Nanobody designs against a Mor transcription activator domain

The target is a Mor transcription activator domain-containing protein from the Telluria group; the sequence used may be just one domain of it. The site is almost entirely helical and mixes charged side chains with aromatic and aliphatic ones.

Target sequence: MSTTRAALVEILEGVEAIDVDEGAKDKFRQLVGAVANTHGYDWIERASRIDFARGLLRMRVSRPEVRDRLIALYGISRPQAYRIISHALQLSHE

Starting nanobody: QVQLVETGGGLVQPGGSLRLSCTASGFTVRSEDMTWYRQAPGKQRELVAVINRLFGRTNYTDSVRGRFTISRDNTKNMVYLQMNSLKPEDTAVYYCNVAGSDSWGQGTQVTVSS

Co-folded model of the target and the binder:
């Protein structure tokens, strides 16, 4: 994990401890993700997509349907969708 | 127990706007990828939008991109769908759900007609 990625994770964890309402925390999470993505930290987008696929697989959505939802929402290629599914399946078996 | 109650639907003219609300109970919205789906008469339920639990990233299918906005209020445990520039093909029953869940609420009817 890069130093920058570790710092971003620590910032997001610290947000959970701040004494503000959950709506404010959510806006901060969105801001952190948007800024990091602008600076070329594509792992933010990839992590969100893998986590989305993992949630679908946990709910027993079929692999072809997960593929189709990933393509529909994220505009990615079919091979990219299958790579995301592969990562999500590895995490689900833990 | 998990419950989802969709409200805010109605009859609107083409080009109009509506804001749908989804009140969730039995789970924490912040902890889930939340989605909106819609189902027109005689058609399969189709995905519309997602707000990811990680980083609050939002995404949309091509048919609604630029016209609809999904958002959430984690304090109220609610999810919203702001629908602008509505078209007749947006006519459907709209449902919110946890991504991948097959447990549906009653939905809310949106009718776009002249």
């Amino acid at each position: 994990m890069s130093t920058t990625r570790a710092a971003l994770v620590e910032i997001l964890e610290g947000v959970e401890a701040i004494d503000v309402d959950e709506g404010a925390k959510d806006k901060f999470r969105q801001l952190v993700g948007a800024v990091a993505n602008t600076h070329g930290y594509d792992w933010i987008e990839r992590a969100s997509r893998i986590d989305f696929a993992r949630g679908l697989l946990r709910m027993r959505v079929s692999r072809p349907e997960v593929r189709d939802r990933l393509i529909a929402l994220y505009g990615i290629s079919r091979p990219q969708a299958y790579r995301i599914i592969s990562h999500a399946l590895q995490l689900s078996h833990e | 127990q998990v419950q989802l109650v969709e409200t805010g639907g109605g009859l609107v003219q083409p080009g109009g706007s509506l804001r749908l609300s989804c009140t969730a109970s039995g789970f924490t919205v912040r902890s889930e990828d939340m989605t909106w789906y819609r189902q027109a008469p005689g058609k399969q339920r189709e995905l519309v939008a997602v707000i990811n639990r990680l980083f609050g990233r939002t995404n949309y299918t091509d048919s609604v991109r630029g016209r609809f906005t999904i958002s959430r209020d984690n304090t109220k445990n609610m999810v919203y769908l702001q629908m602008n520039s509505l078209k007749p093909e947006d006519t459907a029953v709209y449902y919110c759900n946890v991504a991948g869940s097959d447990s549906w609420g009653q939905g809310t009817q949106v009718t776009v007609s002249s």

Numbering runs sequentially along each chain, without an antibody scheme. All structures and binding changes here are computed predictions, not experimental observations. Each design makes one change to the binder of the current lead, initially the starting nanobody.

Design 1. Methionine in place of Arg57, in CDR2, is predicted to leave binding about the same. The arginine forms a salt bridge with target Glu45 and packs against target Ser48, while methionine keeps only the packing. The charge pair therefore seems dispensable, and the starting nanobody remains the lead.

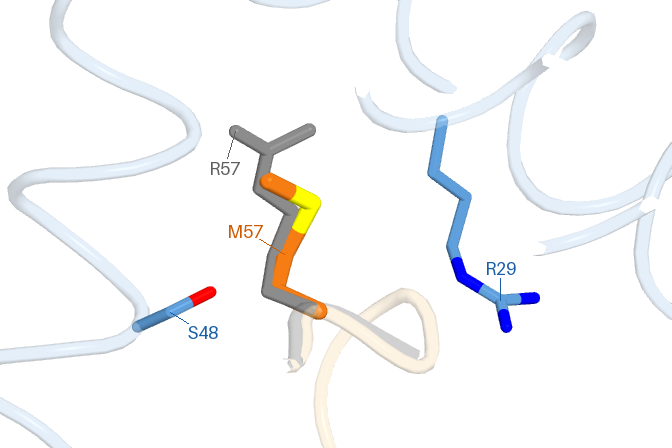
Methionine in place of Arg57 near target Arg29 and Ser48, with the old binder overlaid on the new pose, the old side chain gray, the new one orange and target residues blue. Here and below, any dashes link polar atoms that lie close in one sampled model; the description keeps to bonds found in a majority of the models.

Design 2. Leucine in place of Ala99, in CDR3, is predicted to weaken binding greatly. The alanine rests against target Phe52, and with leucine no reliable pose emerges. Leucine would ordinarily suit an aromatic neighbor, so a shortage of room is the likely problem.

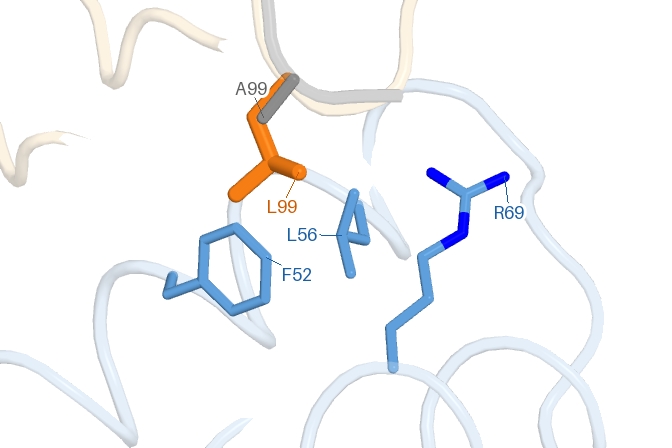
Leucine in place of Ala99, overlaid on the earlier pose, with target Phe52, Leu56 and Arg69.

Design 3. With arginine in place of Leu54, in CDR2, binding is predicted to strengthen. The leucine packs against target Ala47 and Asp51, leaving a nonpolar group beside a carboxylate. Arginine instead forms a salt bridge with Asp51, plausibly a better chemical match. Binder Arg53 gives up its own bridge to that residue and packs against it, while binder Asp33 no longer sits near its negative charge and gains a hydrogen bond to the backbone of target Phe52. This design becomes the current lead.

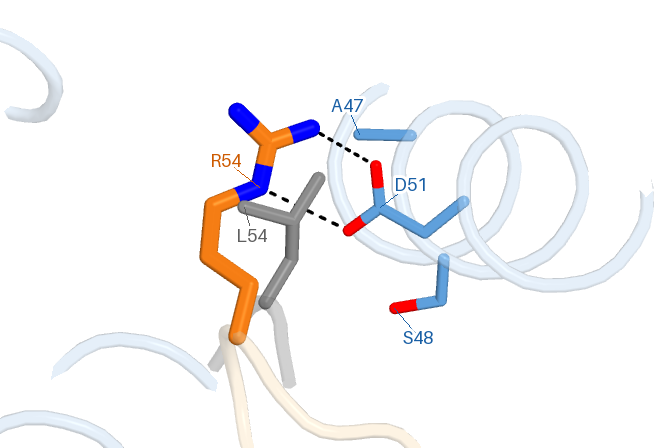
Arginine in place of Leu54, with target Ala47, Ser48 and Asp51.

Design 4. Aspartate in place of Asn52, in CDR2, is predicted to weaken binding sharply. The asparagine packs against target Ser48 and hydrogen-bonds to target Tyr74; the variant cannot be placed with confidence. Aspartate has nearly the same shape, but it lacks the amide's hydrogen-bond donor and brings negative charge near target Asp51, and either could be costly.

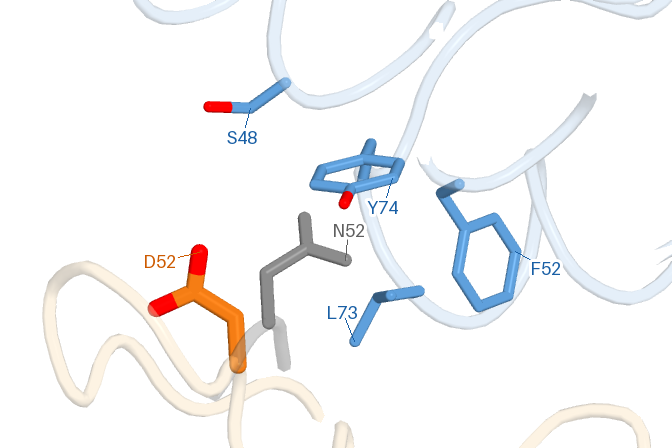
Aspartate in place of Asn52, with target Ser48, Phe52, Leu73 and Tyr74.

Design 5. Leucine in place of Arg57 makes no appreciable difference to predicted binding. In the current lead, the arginine lies against target Asn37 and Ile44 and pairs with target Glu45. Leucine packs against Ile44 and Glu45, and polar contacts elsewhere are both gained and lost. The salt bridge again appears replaceable, and the lead stays as it is.

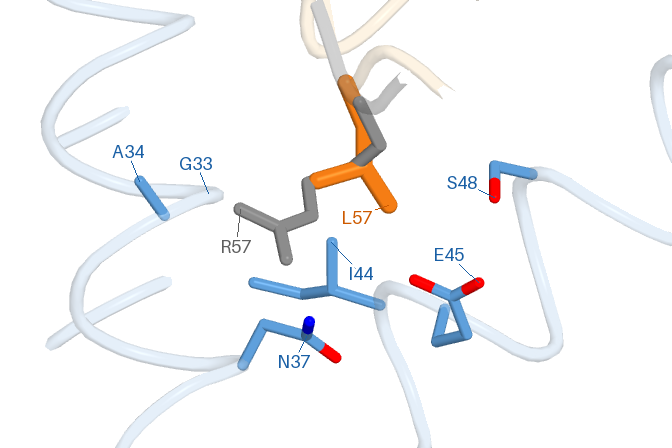
Leucine in place of Arg57, with target Asn37, Ile44, Glu45 and Ser48.

Design 6. Tryptophan in place of Asn59, in CDR2, is predicted to weaken binding severely. The asparagine sits against target Tyr74. An indole could in principle stack on that ring, but the modelled pose becomes uncertain, suggesting that the space cannot take so large a group.

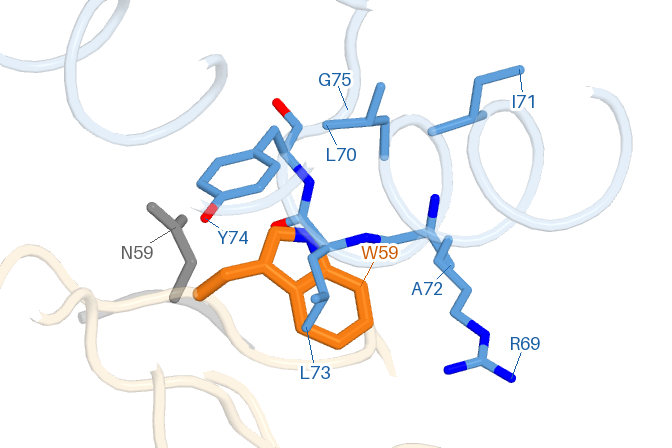
Tryptophan in place of Asn59, overlaid on the earlier pose, with target Ala72, Leu73 and Tyr74.

Design 7. Asparagine in place of Arg54 brings a large predicted weakening of binding. The salt bridge with target Asp51 disappears, and the shorter, neutral side chain touches target Ile44 and hydrogen-bonds to target Ser48. The nanobody shifts, gaining some contacts but losing others, including the hydrogen bond from binder Tyr37 to target Arg69. Polarity alone seems insufficient here; arginine's reach and charge probably both help.

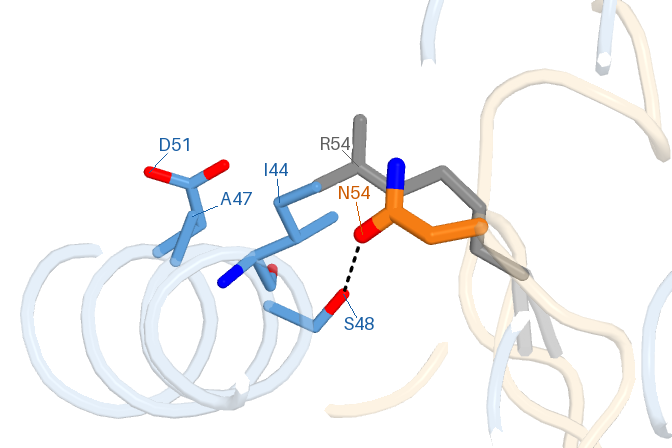
Asparagine in place of Arg54, with target Ile44, Ala47, Ser48 and Asp51.

Design 8. Lysine in place of Val50, in CDR2, is predicted to weaken binding. Valine packs against target Phe52 and Leu73. Lysine keeps that packing and adds a hydrogen bond to target Tyr74, though binder Arg30 loses its bridge to target Glu22. Fitting a longer, charged side chain into this hydrophobic patch may cost more than the new bond returns.

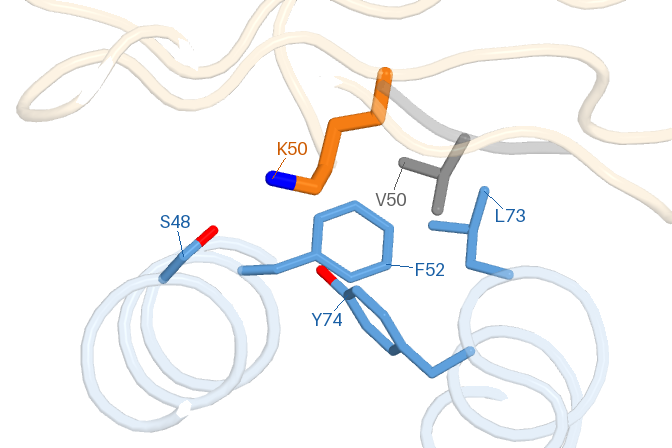
Lysine in place of Val50, with target Phe52, Leu73 and Tyr74.

Design 9. With glutamate in place of Arg30, in CDR1, binding is predicted to weaken greatly. The arginine forms salt bridges with target Glu16 and Glu22, despite lying against target Arg29. The variant has no dependable pose, probably because reversing the charge turns attraction to those glutamates into repulsion.

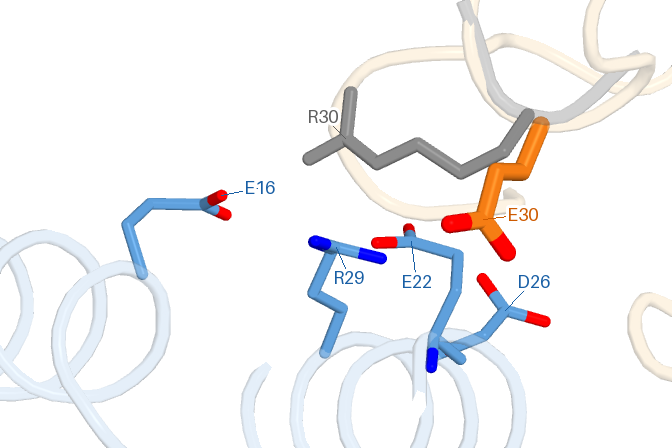
Glutamate in place of Arg30, overlaid on the earlier pose, with target Glu16, Glu22, Asp26 and Arg29.

Design 10. Proline in place of Asn52 is predicted to weaken binding drastically, and how the variant would sit is unclear. Proline cannot reproduce the hydrogen bond to target Tyr74, and its ring may distort CDR2. Taken with the aspartate result, this suggests that the neutral amide matters.

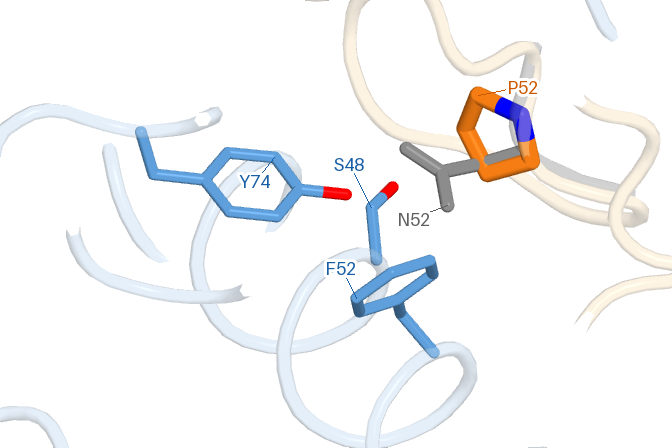
Proline in place of Asn52, overlaid on the earlier pose, with target Ser48, Phe52 and Tyr74.

Design 11. Asparagine in place of Gly100, in CDR3, is predicted to weaken binding. Glycine only grazes target Leu56, Met59, Val61 and Arg69. Asparagine packs against target Phe52, Gly55 and Leu56 and hydrogen-bonds to the Phe52 backbone, while other contacts rearrange. The contacts do not readily explain the loss, although the loop may need glycine's flexibility.

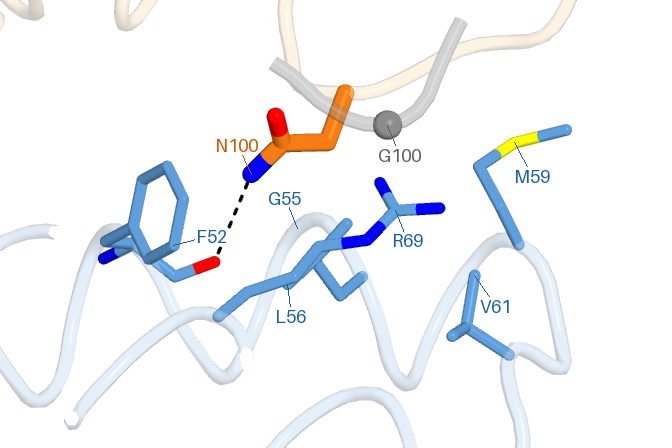
Asparagine in place of Gly100, with target Phe52, Gly55, Leu56 and Met59.

Design 12. For arginine in place of Asp33, in CDR1, the prediction is much weaker binding. The aspartate packs against target Phe52 and hydrogen-bonds to its backbone. A positive charge might seem suited to nearby target Asp51, yet no convincing pose results. Arginine may be too long, or may repel binder Arg53 and Arg54.

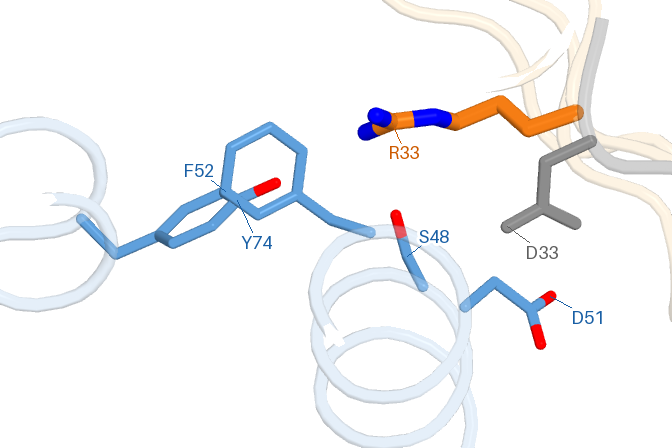
Arginine in place of Asp33, with target Ser48, Asp51, Phe52 and Tyr74.

Design 13. Leucine in place of Val50 is predicted to weaken binding substantially. Valine's fit against target Phe52 and Leu73 gives way to an unresolved pose. Leucine is also hydrophobic, so size or branching is the likelier cause; lysine may fare less badly because it bends more easily.

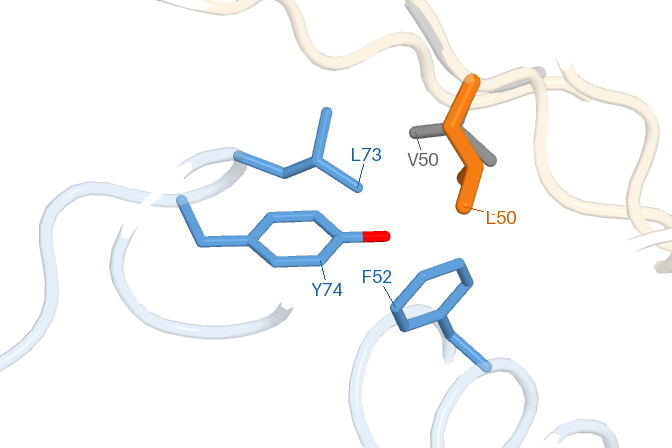
Leucine in place of Val50, overlaid on the earlier pose, with target Phe52, Leu73 and Tyr74.

Design 14. Lysine in place of Arg30 leaves predicted binding essentially unchanged. It keeps the salt bridge with target Glu22, drops the one with target Glu16 and no longer crowds target Arg29. Set beside the glutamate result, this suggests that positive charge matters more than the exact side chain. The current lead keeps its arginine.

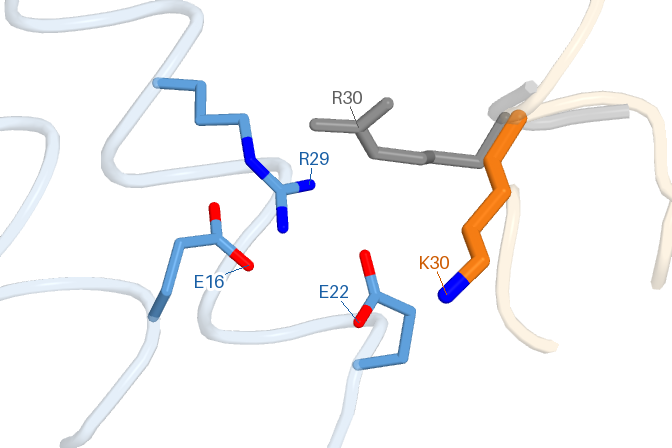
Lysine in place of Arg30, with target Glu16, Glu22 and Arg29.

Design 15. Proline in place of Arg53, in CDR2, is predicted to weaken binding by a wide margin. The arginine packs against target Asp51 and hydrogen-bonds to its backbone. Proline instead touches target Ala47 and Ser48, with the nanobody in a different pose. Both the lost bond and a constrained loop could contribute.

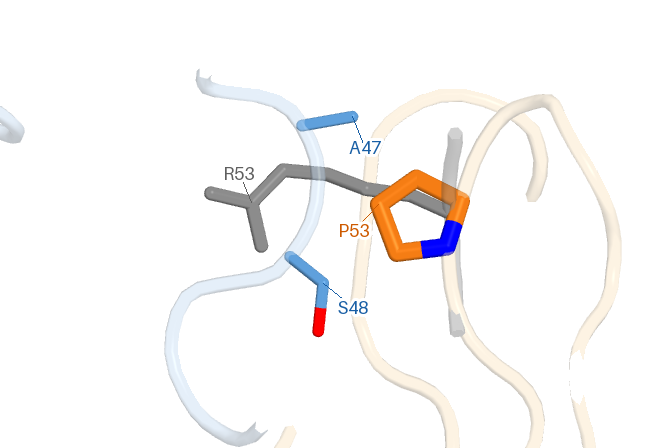
Proline in place of Arg53 near target Ala47 and Ser48, with the old binder overlaid on the new pose.

Design 16. Glutamine in place of Arg57 is predicted to strengthen binding greatly. It gives up the salt bridge with target Glu45, packs against target Ile44 and Ser48, and hydrogen-bonds to the backbone of target Arg29. The backbone of binder Gly56 also bonds to target Gln30, and binder Asn52 to target Asp51. Binder Arg30 loses its bridge to target Glu22, which binder Asn74 now engages instead of target Asp26. Methionine and leucine also remove the charge without benefit, so the gain probably comes from the amide's hydrogen bonding. This design becomes the current lead.

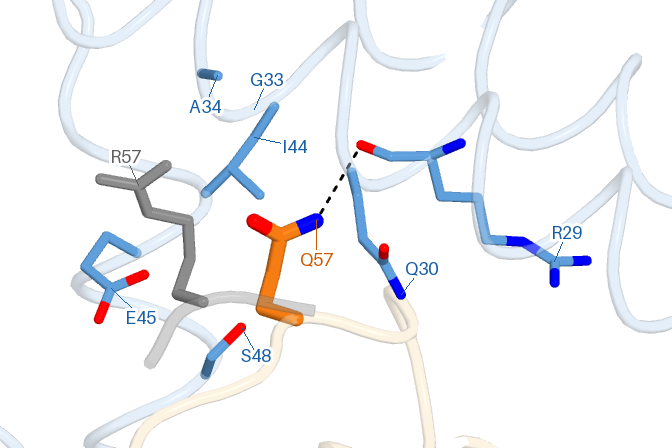
Glutamine in place of Arg57, with target Arg29, Gln30, Ile44, Glu45 and Ser48.

The best design overall carries arginine in place of Leu54 and glutamine in place of Arg57. Its interface is modelled with confidence, and it is predicted to bind far more strongly than the starting nanobody.

Final sequence: QVQLVETGGGLVQPGGSLRLSCTASGFTVRSEDMTWYRQAPGKQRELVAVINRRFGQTNYTDSVRGRFTISRDNTKNMVYLQMNSLKPEDTAVYYCNVAGSDSWGQGTQVTVSS

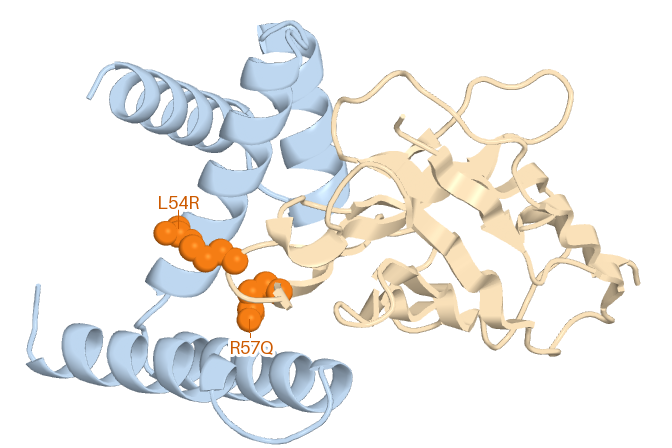
The whole final complex, with the target pale blue, the binder pale orange and the side chains that differ from the start as orange spheres.

For this target, the predictions favor an interface carried largely by CDR2. They favor binder arginine at 54 to pair with target Asp51, glutamine at 57 to reach the backbone of target Arg29, and the original Asn52 and Arg53 beside target Ser48 and Asp51. Binder position 30 suits arginine or lysine, facing the target's glutamates. Around target Phe52, Leu73 and Tyr74, the preference is for the binder's compact Asp33, Val50, Asn59, Ala99 and Gly100. Binder Phe55 packs against target Leu12, Trp43 and Ile44, and framework Tyr37 and Leu47 meet target Arg69, though none of these is varied here.

The predictions argue against enlarging the compact residues, even when that adds contacts. They also disfavor negative charge at binder positions 30 and 52, asparagine at 54, and proline at 52 or 53.